# Binding a greasy patch ringed by charge on a LytTR domain

The target is the DNA-binding domain of a LytTR family transcriptional regulator from Cohnella. Its site poses a mixed chemical problem. An exposed phenylalanine and its hydrophobic neighbors offer a surface that greasy side chains can cover, but lysines, arginines and acidic residues lie close by. A binder has to bury the first without leaving the second unanswered.

The binder is an antibody Fv, with its heavy chain called HC and its light chain LC. Residues are numbered sequentially along each chain as shown.

Target sequence: MWLSVTRDQEGRSGLLNVSIEDVLYLESDFEKWVRVHTREEHFYIAGTLIYWTNAFQAAGHAFQKVDRNIVVHEPKIKRLDPVFAMAYFDCEIDKHAKKITLAQKYYKELVRKAGQHELTIMIAAAT

Starting design, HC then LC: VH: EVQLVESGGGLVKPGGSLKLSCAASGFTFSTELMSWVRQTPEKRLEWVAMIRPNSNDKYYPDSVKGRFTISRDNAKNTLYLQMSSLRSEDTAMYYCARLIYYVPFDYWGQGTLVTVSA VL: DIQMTQSPASQSASLGESVTITCLASQTIKNVLAWYQQKPGKSPQLLIYAASKLYDGVPSRFSGSGSGTKFSFKISSLQAEDFVSYYCQQGQTTTLTFGGGTKLEIK

Predicted starting complex, target first:
């Protein structure tokens, strides 16, 4: 299943397609743009985080709000940092790895899901 | 090339206030955990503030809590430290730094000197 | 808060020798420990993180080991530029703390 995106905020670059399976998270500034993040880059879509969250969930994709401006593709989370409540999308990370912040409530929920084997997540700061 | 450039240090009397700034370039500032770390005249390193990328969560040690406020402007790639009720023990070189995975500081600025003296 | 006790406070050595610096944590910090070098008049520079992982571009003569509460930092085959100060830092809690530092001096 595909998502139509642009490379710029205003759509002047034209449309291209991204697989929903490659989408890690959505990010918003609450005013003008929604960014669609993949592993290597980001793109833009029109609309709101609420609209896209509802649309993805209705289509059976596990997208969840995890902070004010972040909606994550939950199965893509592979690692949590318990000290500052950050999530990463790979078990091995470097200084370029994409990451998101988690509200405290959602951090606790992800830990619970990992403990119940609903998600496969490594807790960071442990070797 | 990564650069962190601090400014706003100077001489201030006890009880006074200062606002420090840190201009960032050469990396995506808006996604990074950013911190202030100070070095005292005795060469002790002390962490003084940390802020998450989305500006909602801020962390301080008890020694500065209630007196210092960290903030950021992601559109301007700038980190701030508002210091108030300054004391002589706050005299230090103040560094802007990036916190990365496994919780070290990999990028550091050159520092700005704050001197609190009567 | 987690106290980091770094020793020795100062150490003399000759070129080509090896030295070991120790940090003790007041409680377990697992492997969440970093080592920094600081040259006079400069900011600290990260050498080692996660107790034993070399940061990008750091020479292999620098190494770290340990877990839990006791950590060691070793410099093999000391070079002239290594006679500067070193610090450890823990990040296991949201209150980050540093060791007191070790100044390495040439004999």
């Amino acid at each position: 299943m595909w998502l139509s995106v642009t490379r710029d905020q205003e759509g002047r670059s034209g449309l291209l397609n991204v697989s929903i399976e490659d989408v890690l998270y959505l990010e918003s500034d609450f005013e003008k743009w929604v960014r669609v993040h993949t592993r290597e880059e980001h793109f833009y879509i029109a609309g709101t985080l609420i609209y896209w969250t509802n649309a993805f969930q209705a289509a059976g994709h596990a997208f969840q709000k995890v902070d004010r401006n972040i909606v994550v593709h939950e199965p893509k989370i592979k690692r949590l940092d318990p000290v500052f409540a950050m999530a990463y999308f790979d078990c091995e990370i470097d200084k370029h790895a994409k990451k998101i912040t988690l509200a405290q409530k959602y951090y606790k929920e992800l830990v619970r899901k990992a403990g119940q084997h609903e998600l496969t997540i490594m807790i960071a700061a442990a070797t | 090339e990564v650069q962190l450039v601090e400014s706003g240090g100077g001489l201030v009397k006890p009880g006074g206030s200062l606002k420090l700034s840190c201009a960032a370039s050469g990396f995506t500032f808006s996604t990074e955990l950013m911190s202030w770390v100070r070095q005292t005249p005795e060469k002790r390193l002390e962490w003084v503030a940390m802020i998450r990328p989305n500006s909602n969560d801020k962390y301080y040690p008890d020694s500065v809590k209630g007196r210092f406020t960290i903030s950021r402007d992601n559109a301007k790639n700038t980190l701030y430290l508002q210091m108030s009720s300054l004391r002589s023990e706050d005299t230090a070189m103040y560094y802007c730094a990036r916190l990365i995975y496994y919780v070290p500081f990999d990028y550091w600025g050159q520092g700005t000197l704050v001197t609190v003296s009567a | 808060d987690i106290q980091m006790t770094q020793s020795p406070a100062s150490q003399s050595a000759s070129l080509g020798e090896s030295v070991t610096i120790t940090c003790l944590a007041s409680q377990t910090i697992k492997n969440v420990l970093a080592w920094y070098q600081q040259k006079p008049g400069k900011s600290p520079q990260l050498l080692i993180y996660a107790a034993s992982k070399l940061y990008d571009g750091v020479p292999s003569r620098f190494s770290g080991s340990g877990s839990g509460t006791k950590f060691s930092f070793k410099i093999s085959s000391l070079q002239a530029e290594d006679f500067v100060s070193y610090y450890c830092q823990q990040g296991q809690t949201t209150t980050l703390t540093f060791g007191g530092g070790t100044k390495l001096e040439i004999k």

The binding effects described here come from scoring interfaces that a model built; neither structures nor outcomes were measured, and whether any of these designs binds is unknown.

In the starting model, target F84 was the hub. HC L33, M50, Y59, L99 and V103 all met it, as did LC T94. Charged pairs surrounded that core: HC E32 with target K99, HC R52 with target D67, and LC D56 with target K95. Replacements were tried one after another, each on the current lead, which at first was this starting design.

## The phenylalanine hub and the light-chain edge

The first mutant carried HC L33G, in CDR-H1. It is predicted to bind more weakly than the starting design, which remained the current lead. L33 had rested against target F84 and M86, and the model placed no reliable contact for the glycine. Glycine has no side chain to cover those two hydrophobic residues, which probably accounts for the loss.

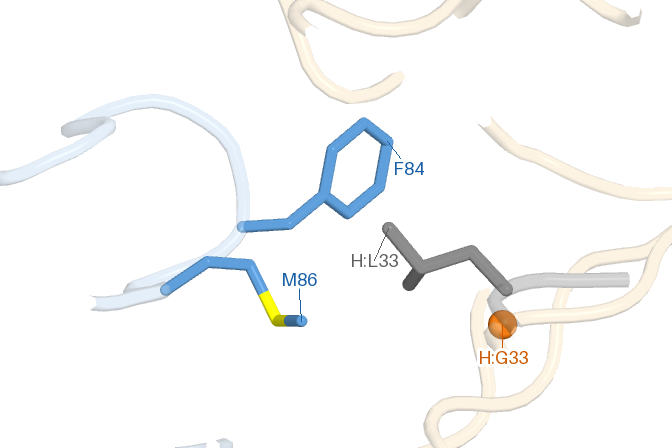
Close-up of HC L33G, with the old side chain in gray, the new one in orange and target residues F84 and M86 in blue. The close-ups each come from a single predicted structure, whose polar contacts are dashed; the text counts only contacts that most of the models share.

The next replacement was LC V32S, in CDR-L1. This mutant came out ahead in the prediction and became the current lead. V32 had made no lasting contact with the target, whereas S32 grazed target A125 and A126. On the other chain, HC R52 gained contact with target F84 and a hydrogen bond to the backbone of target A85. Serine is small and polar, which may suit this edge, but such slight contacts do not fully explain the gain.

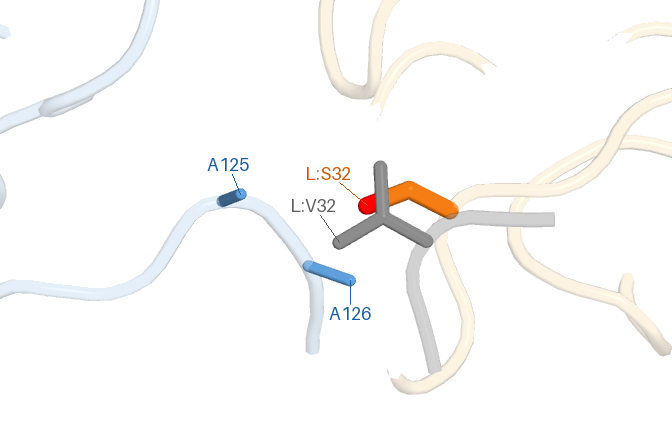
Close-up of LC V32S with target residues A125 and A126.

## The CDR-H3 tip and the lysine contact of CDR-H1

HC Y102I, in CDR-H3, was built on the LC S32 design. Its predicted affinity was essentially unchanged, and the current lead stayed in place. Y102 had lain against target R79, A125, A126 and T127; I102 kept R79 and met I93 instead. Nearby, HC I100 gained target K95 and HC Y101 gained target D81, while HC V103 lost F84. Gains and losses seem to have roughly offset each other.

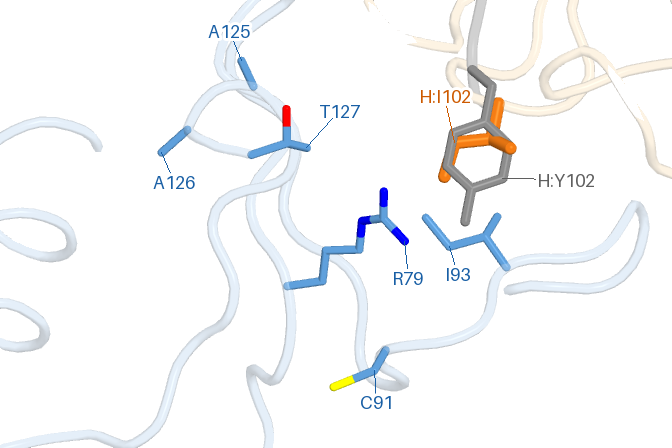
Close-up of HC Y102I with target residues R79, C91, I93, A125, A126 and T127.

HC E32Q changed a CDR-H1 residue. The mutant ranked far worse than the current lead and was not carried forward. E32 had formed a salt bridge with target K99, and no dependable contact was modelled for Q32. Glutamine is close to glutamate in size but carries no charge, so the likeliest reason is the missing negative charge opposite a lysine.

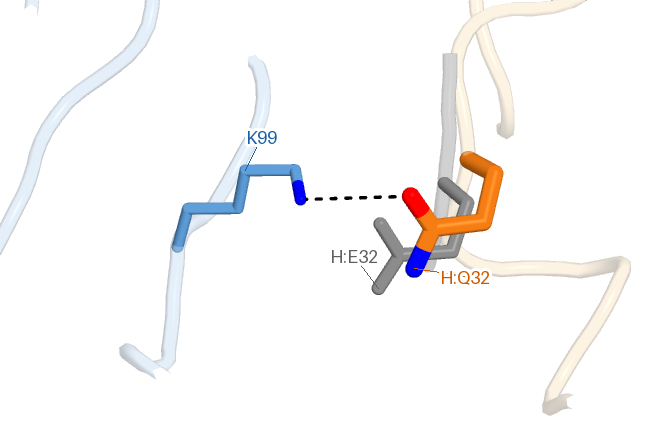
Close-up of HC E32Q with target residue K99.

HC Y102L returned to the CDR-H3 tip. Once more the prediction barely moved, and the current lead was kept. L102 touched only target A126 of the four residues the tyrosine had met, and both HC R52 and HC V103 lost their contact with F84. That so much contact could go without a predicted penalty is not explained by the contacts. Together with Y102I, it suggests that this position tolerates a hydrophobic side chain in place of the aromatic one.

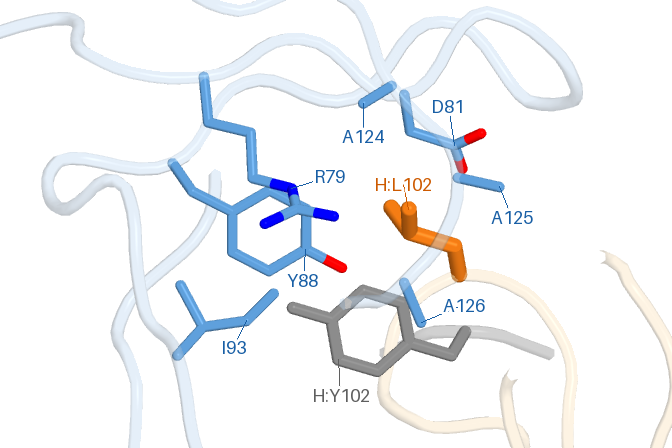
Close-up of HC Y102L with target residues R79, D81, Y88, I93, A124, A125 and A126.

## Light-chain residues beside the interface

LC L96V shortened a CDR-L3 side chain. The mutant is predicted to bind more weakly, so the current lead did not change. Neither L96 nor V96 held a lasting contact with the target, and any effect must be indirect. HC S30 gained a hydrogen bond to target E27 and HC I100 gained K95, but HC R52 and HC Y59 lost F84, and HC P53 lost M86. Valine is smaller than leucine and may support the neighboring residues less well.

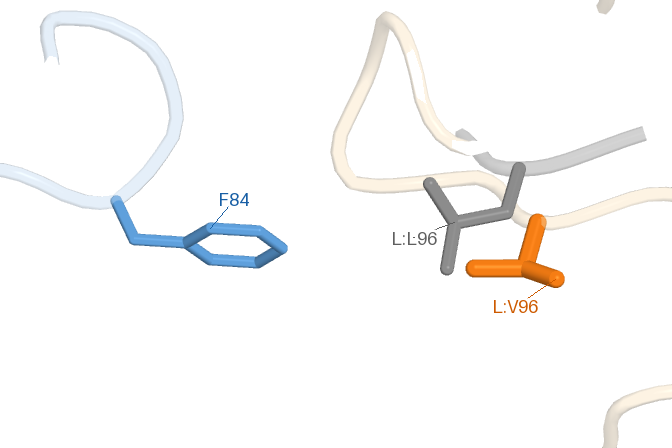
Close-up of LC L96V with target residue F84.

LC Y55Q, in CDR-L2, came next. It fell behind the current lead in the prediction and was dropped. Y55 had lain against target K95, which Q55 only brushed. LC K30 picked up target A125, but HC R52 lost both F84 and its hydrogen bond to the A85 backbone, and HC P53 lost M86. Glutamine is polar but lacks the broad aromatic ring that tyrosine offers a lysine, a plausible cause of the loss.

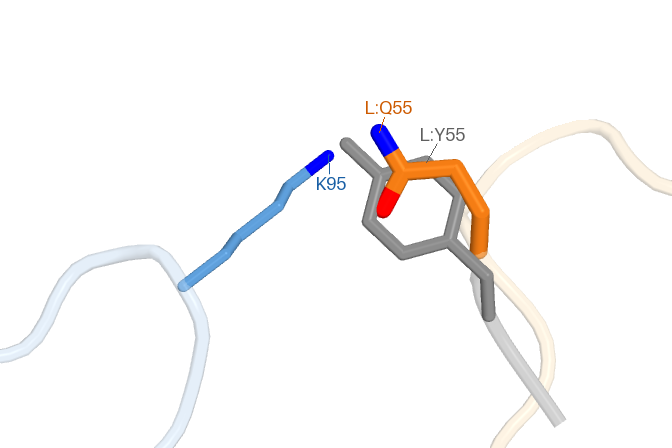
Close-up of LC Y55Q with target residue K95.

At the same position, LC Y55K gave a large predicted loss. The current lead again stood. The tyrosine's contact with target K95 was not replaced by any that the model could place with confidence. Here a positive charge was set near a positively charged target residue, and repulsion between the two is a reasonable inference.

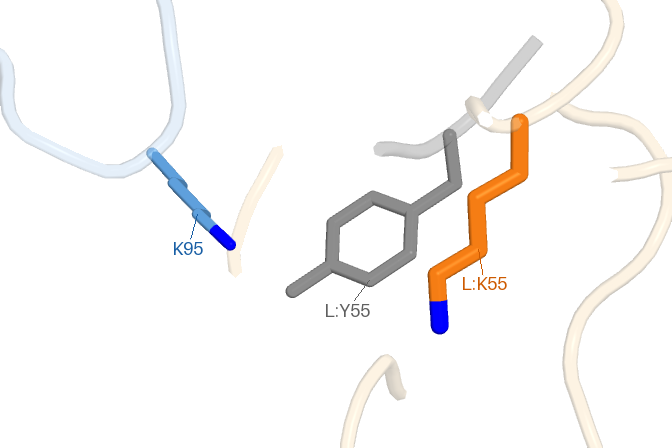
Close-up of LC Y55K with target residue K95.

## CDR-H2 across the hub, and the far end of CDR-H3

HC Y59S replaced a CDR-H2 tyrosine. Predicted affinity was much lower, and the replacement was not kept. Y59 was one of the residues covering target F84, and S59 had no reliably modelled contact. Serine is too small and polar to take over the hydrophobic cover of a tyrosine ring, which probably weighed heavily here.

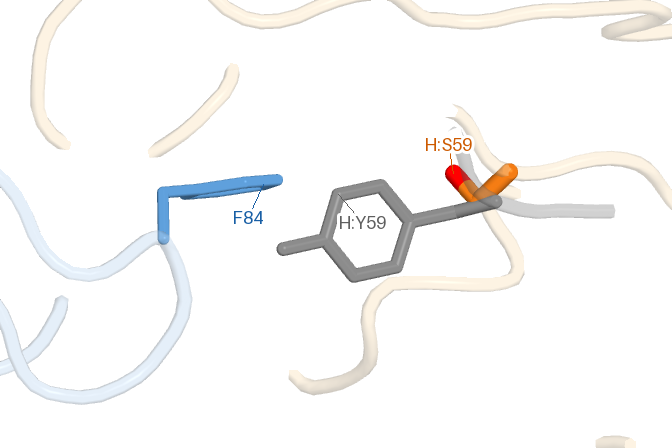
Close-up of HC Y59S with target residue F84.

HC R52G, also in CDR-H2, removed a long charged side chain. The mutant ranked level with the current lead, which was retained. R52 had made hydrogen bonds to the backbone of target F84, A85 and L102 and had rested against F84 and T101; G52 did little more than graze F84. The whole binder shifted in the model. HC D57 then met F84, HC Y59 met V83 and HC I100 met D94, while HC L33 lost M86, HC N54 lost its hydrogen bond to D67 and HC L99 lost F84. The new contacts may have compensated for the old, so the arginine looks replaceable, at least when the pose can move.

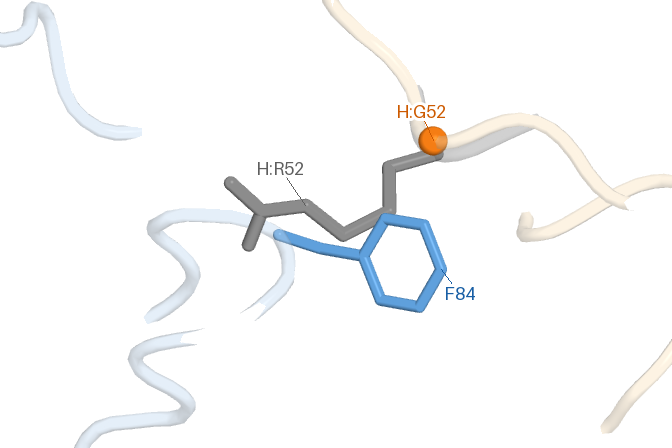
Close-up of HC R52G, the old binder laid onto the new pose, with target residue F84.

HC Y107D sits near the end of CDR-H3. This mutant was predicted to be on a par with the current lead, which was left as it was. Y107 had only a marginal contact with target K95, and D107 had no lasting one. HC R52 also lost its contact with F84. An acid near a lysine might have been expected to help, but no salt bridge appeared in the model.

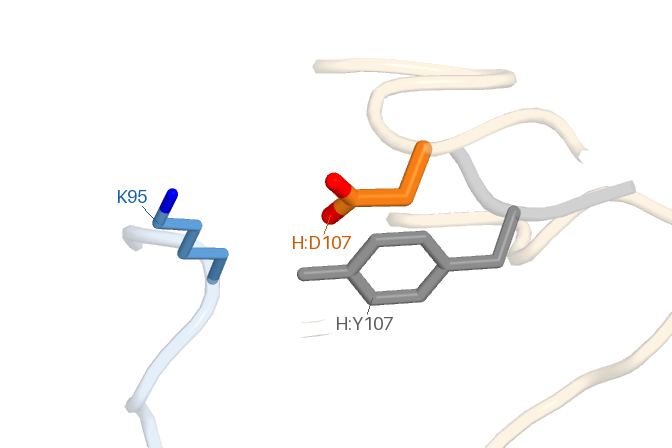
Close-up of HC Y107D with target residue K95.

## The light-chain loops revisited

LC L96F enlarged the CDR-L3 side chain that valine had shortened. It ranked far worse, and the current lead was unchanged. L96 had no lasting target contact to lose, and F96 had none that could be placed with confidence. Since smaller valine and larger phenylalanine both fell behind, the position seems sensitive to size, though the contacts do not show why.

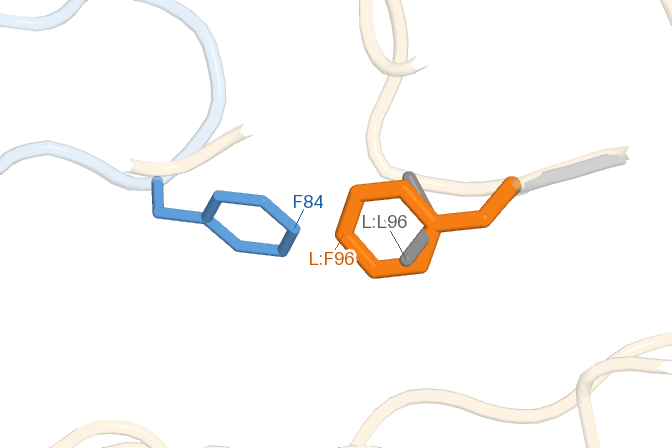
Close-up of LC L96F, the variant laid onto the earlier design's pose, with target residue F84.

LC Y55H put a different ring in CDR-L2. The prediction was a loss, and the tyrosine stayed in the current lead. Its contact with target K95 had no trustworthy counterpart in the histidine mutant. Histidine is aromatic but smaller than tyrosine and can carry a positive charge, so an aromatic ring alone does not appear to be enough beside this lysine.

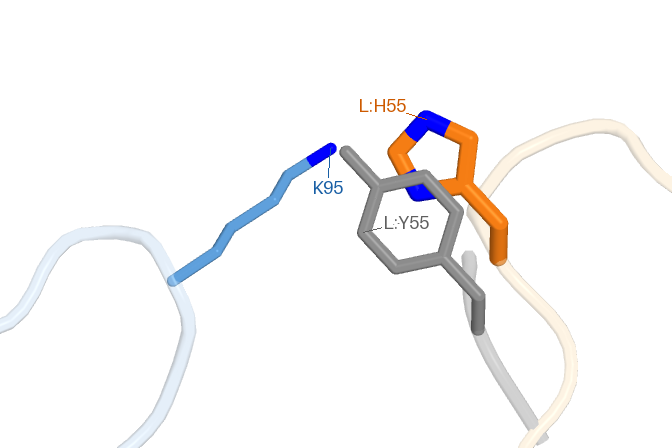
Close-up of LC Y55H with target residue K95.

LC T93L exchanged a small polar residue in CDR-L3 for a larger, greasy one. The mutant is predicted to bind much more weakly and was set aside. T93 had only brushed target V83, and no secure contact was modelled for L93. Leucine's extra bulk may be poorly accommodated, but the loss of so slight a contact does not explain a drop of this size.

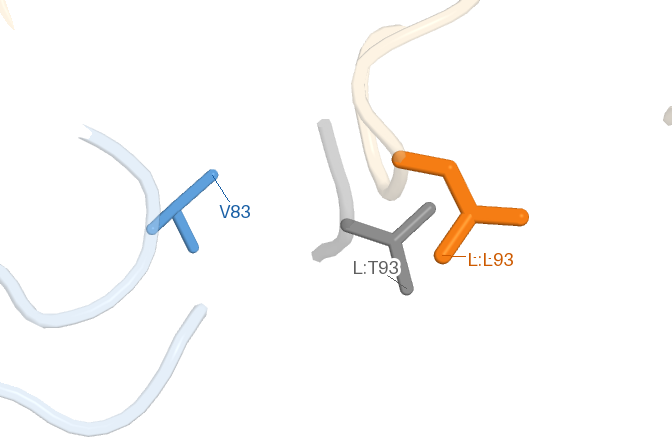
Close-up of LC T93L with target residue V83.

LC S32Q altered the serine that the current lead had gained in CDR-L1. A large predicted loss followed, and S32 was retained. The serine's light touch on target A125 and A126 gave way to no confidently placed contact. Glutamine is polar too, but longer, so polarity alone does not seem to satisfy this position; small size probably matters as well.

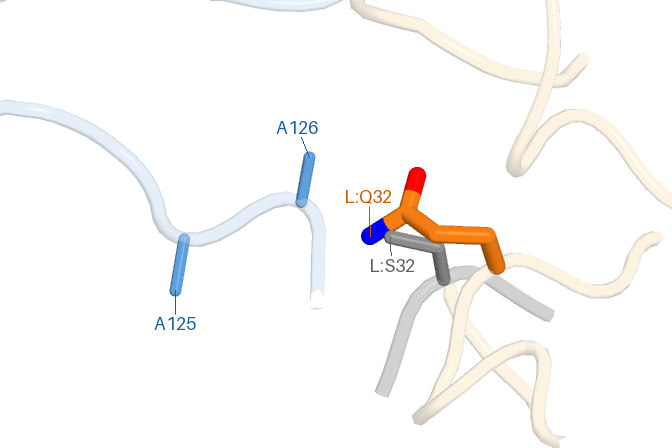
Close-up of LC S32Q with target residues A125 and A126.

## The middle of CDR-H3 and the start of CDR-H1

HC V103R placed a long, positively charged side chain in the middle of CDR-H3. The mutant ranked far better than its predecessor and became the current lead. V103 had met only target F84. R103 kept that contact, added V83 and D81, and formed a salt bridge with D81. Pairing a positive charge with the target's acid while still covering the hydrophobic hub is the likely source of the gain.

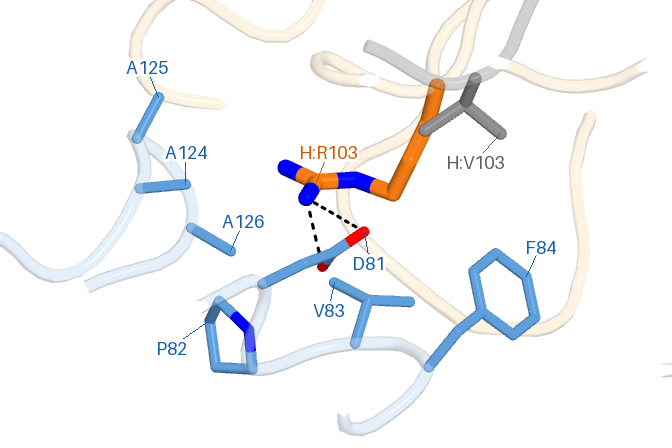
Close-up of HC V103R with target residues D81, P82, V83, F84, A124, A125 and A126.

HC S30Y, in CDR-H1, was then tested on the design carrying R103. It brought a further predicted gain and took over as the current lead. S30 had made no lasting target contact. Y30 formed hydrogen bonds to target E27 and R35 and also rested against E27. Tyrosine combines a large ring with a polar hydroxyl, which plausibly suits this charged pair better than a short serine.

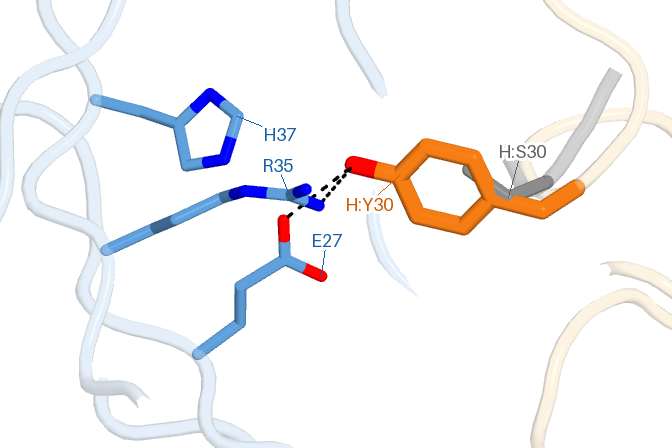
Close-up of HC S30Y with target residues E27, R35 and H37.

The overall best design therefore carries LC V32S, HC V103R and HC S30Y, and is predicted to bind far more tightly than the starting design.

Final design, HC then LC: VH: EVQLVESGGGLVKPGGSLKLSCAASGFTFYTELMSWVRQTPEKRLEWVAMIRPNSNDKYYPDSVKGRFTISRDNAKNTLYLQMSSLRSEDTAMYYCARLIYYRPFDYWGQGTLVTVSA VL: DIQMTQSPASQSASLGESVTITCLASQTIKNSLAWYQQKPGKSPQLLIYAASKLYDGVPSRFSGSGSGTKFSFKISSLQAEDFVSYYCQQGQTTTLTFGGGTKLEIK

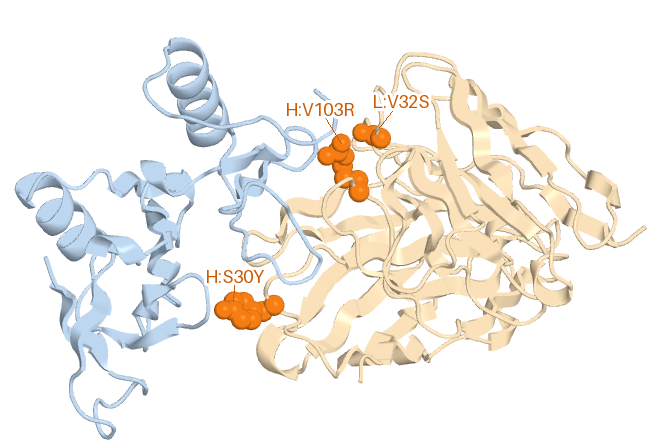
The whole final complex, with the target in pale blue, the binder in pale orange and the side chains that differ from the start as orange spheres.

## What this site asks of a binder

The predictions favor a hydrophobic core around target F84, with charged and polar contacts at its rim. In the final model HC L33, M50, Y59 and L99 cover F84, joined by LC T94. Only two of these were tested: glycine at HC 33 and serine at HC 59 both fell behind, so these positions appear to need substantial side chains with hydrophobic surface.

At the rim, charge should be matched to the target. HC 32 favors an acid facing K99, since uncharged glutamine fared far worse. HC 103 favors arginine, which reaches D81 without giving up F84. HC 30 favors tyrosine over serine near E27 and R35. LC D56 pairs with K95 in the final model but was never varied.

The light chain calls for restraint. LC 32 favors small, polar serine over both valine and glutamine. LC 55 favors tyrosine over glutamine, histidine and especially lysine, so added positive charge near K95 is best avoided. Leucine at LC 96 and threonine at LC 93 are best left alone, although their contacts do not show why.

Other positions seem more forgiving. HC 102 accepted isoleucine or leucine, HC 107 accepted aspartate, and HC 52 accepted glycine with a shifted pose, all with little predicted change. Each was tested alone and before HC R103 and Y30 were present, so their tolerance in the final design, or in combination, remains open.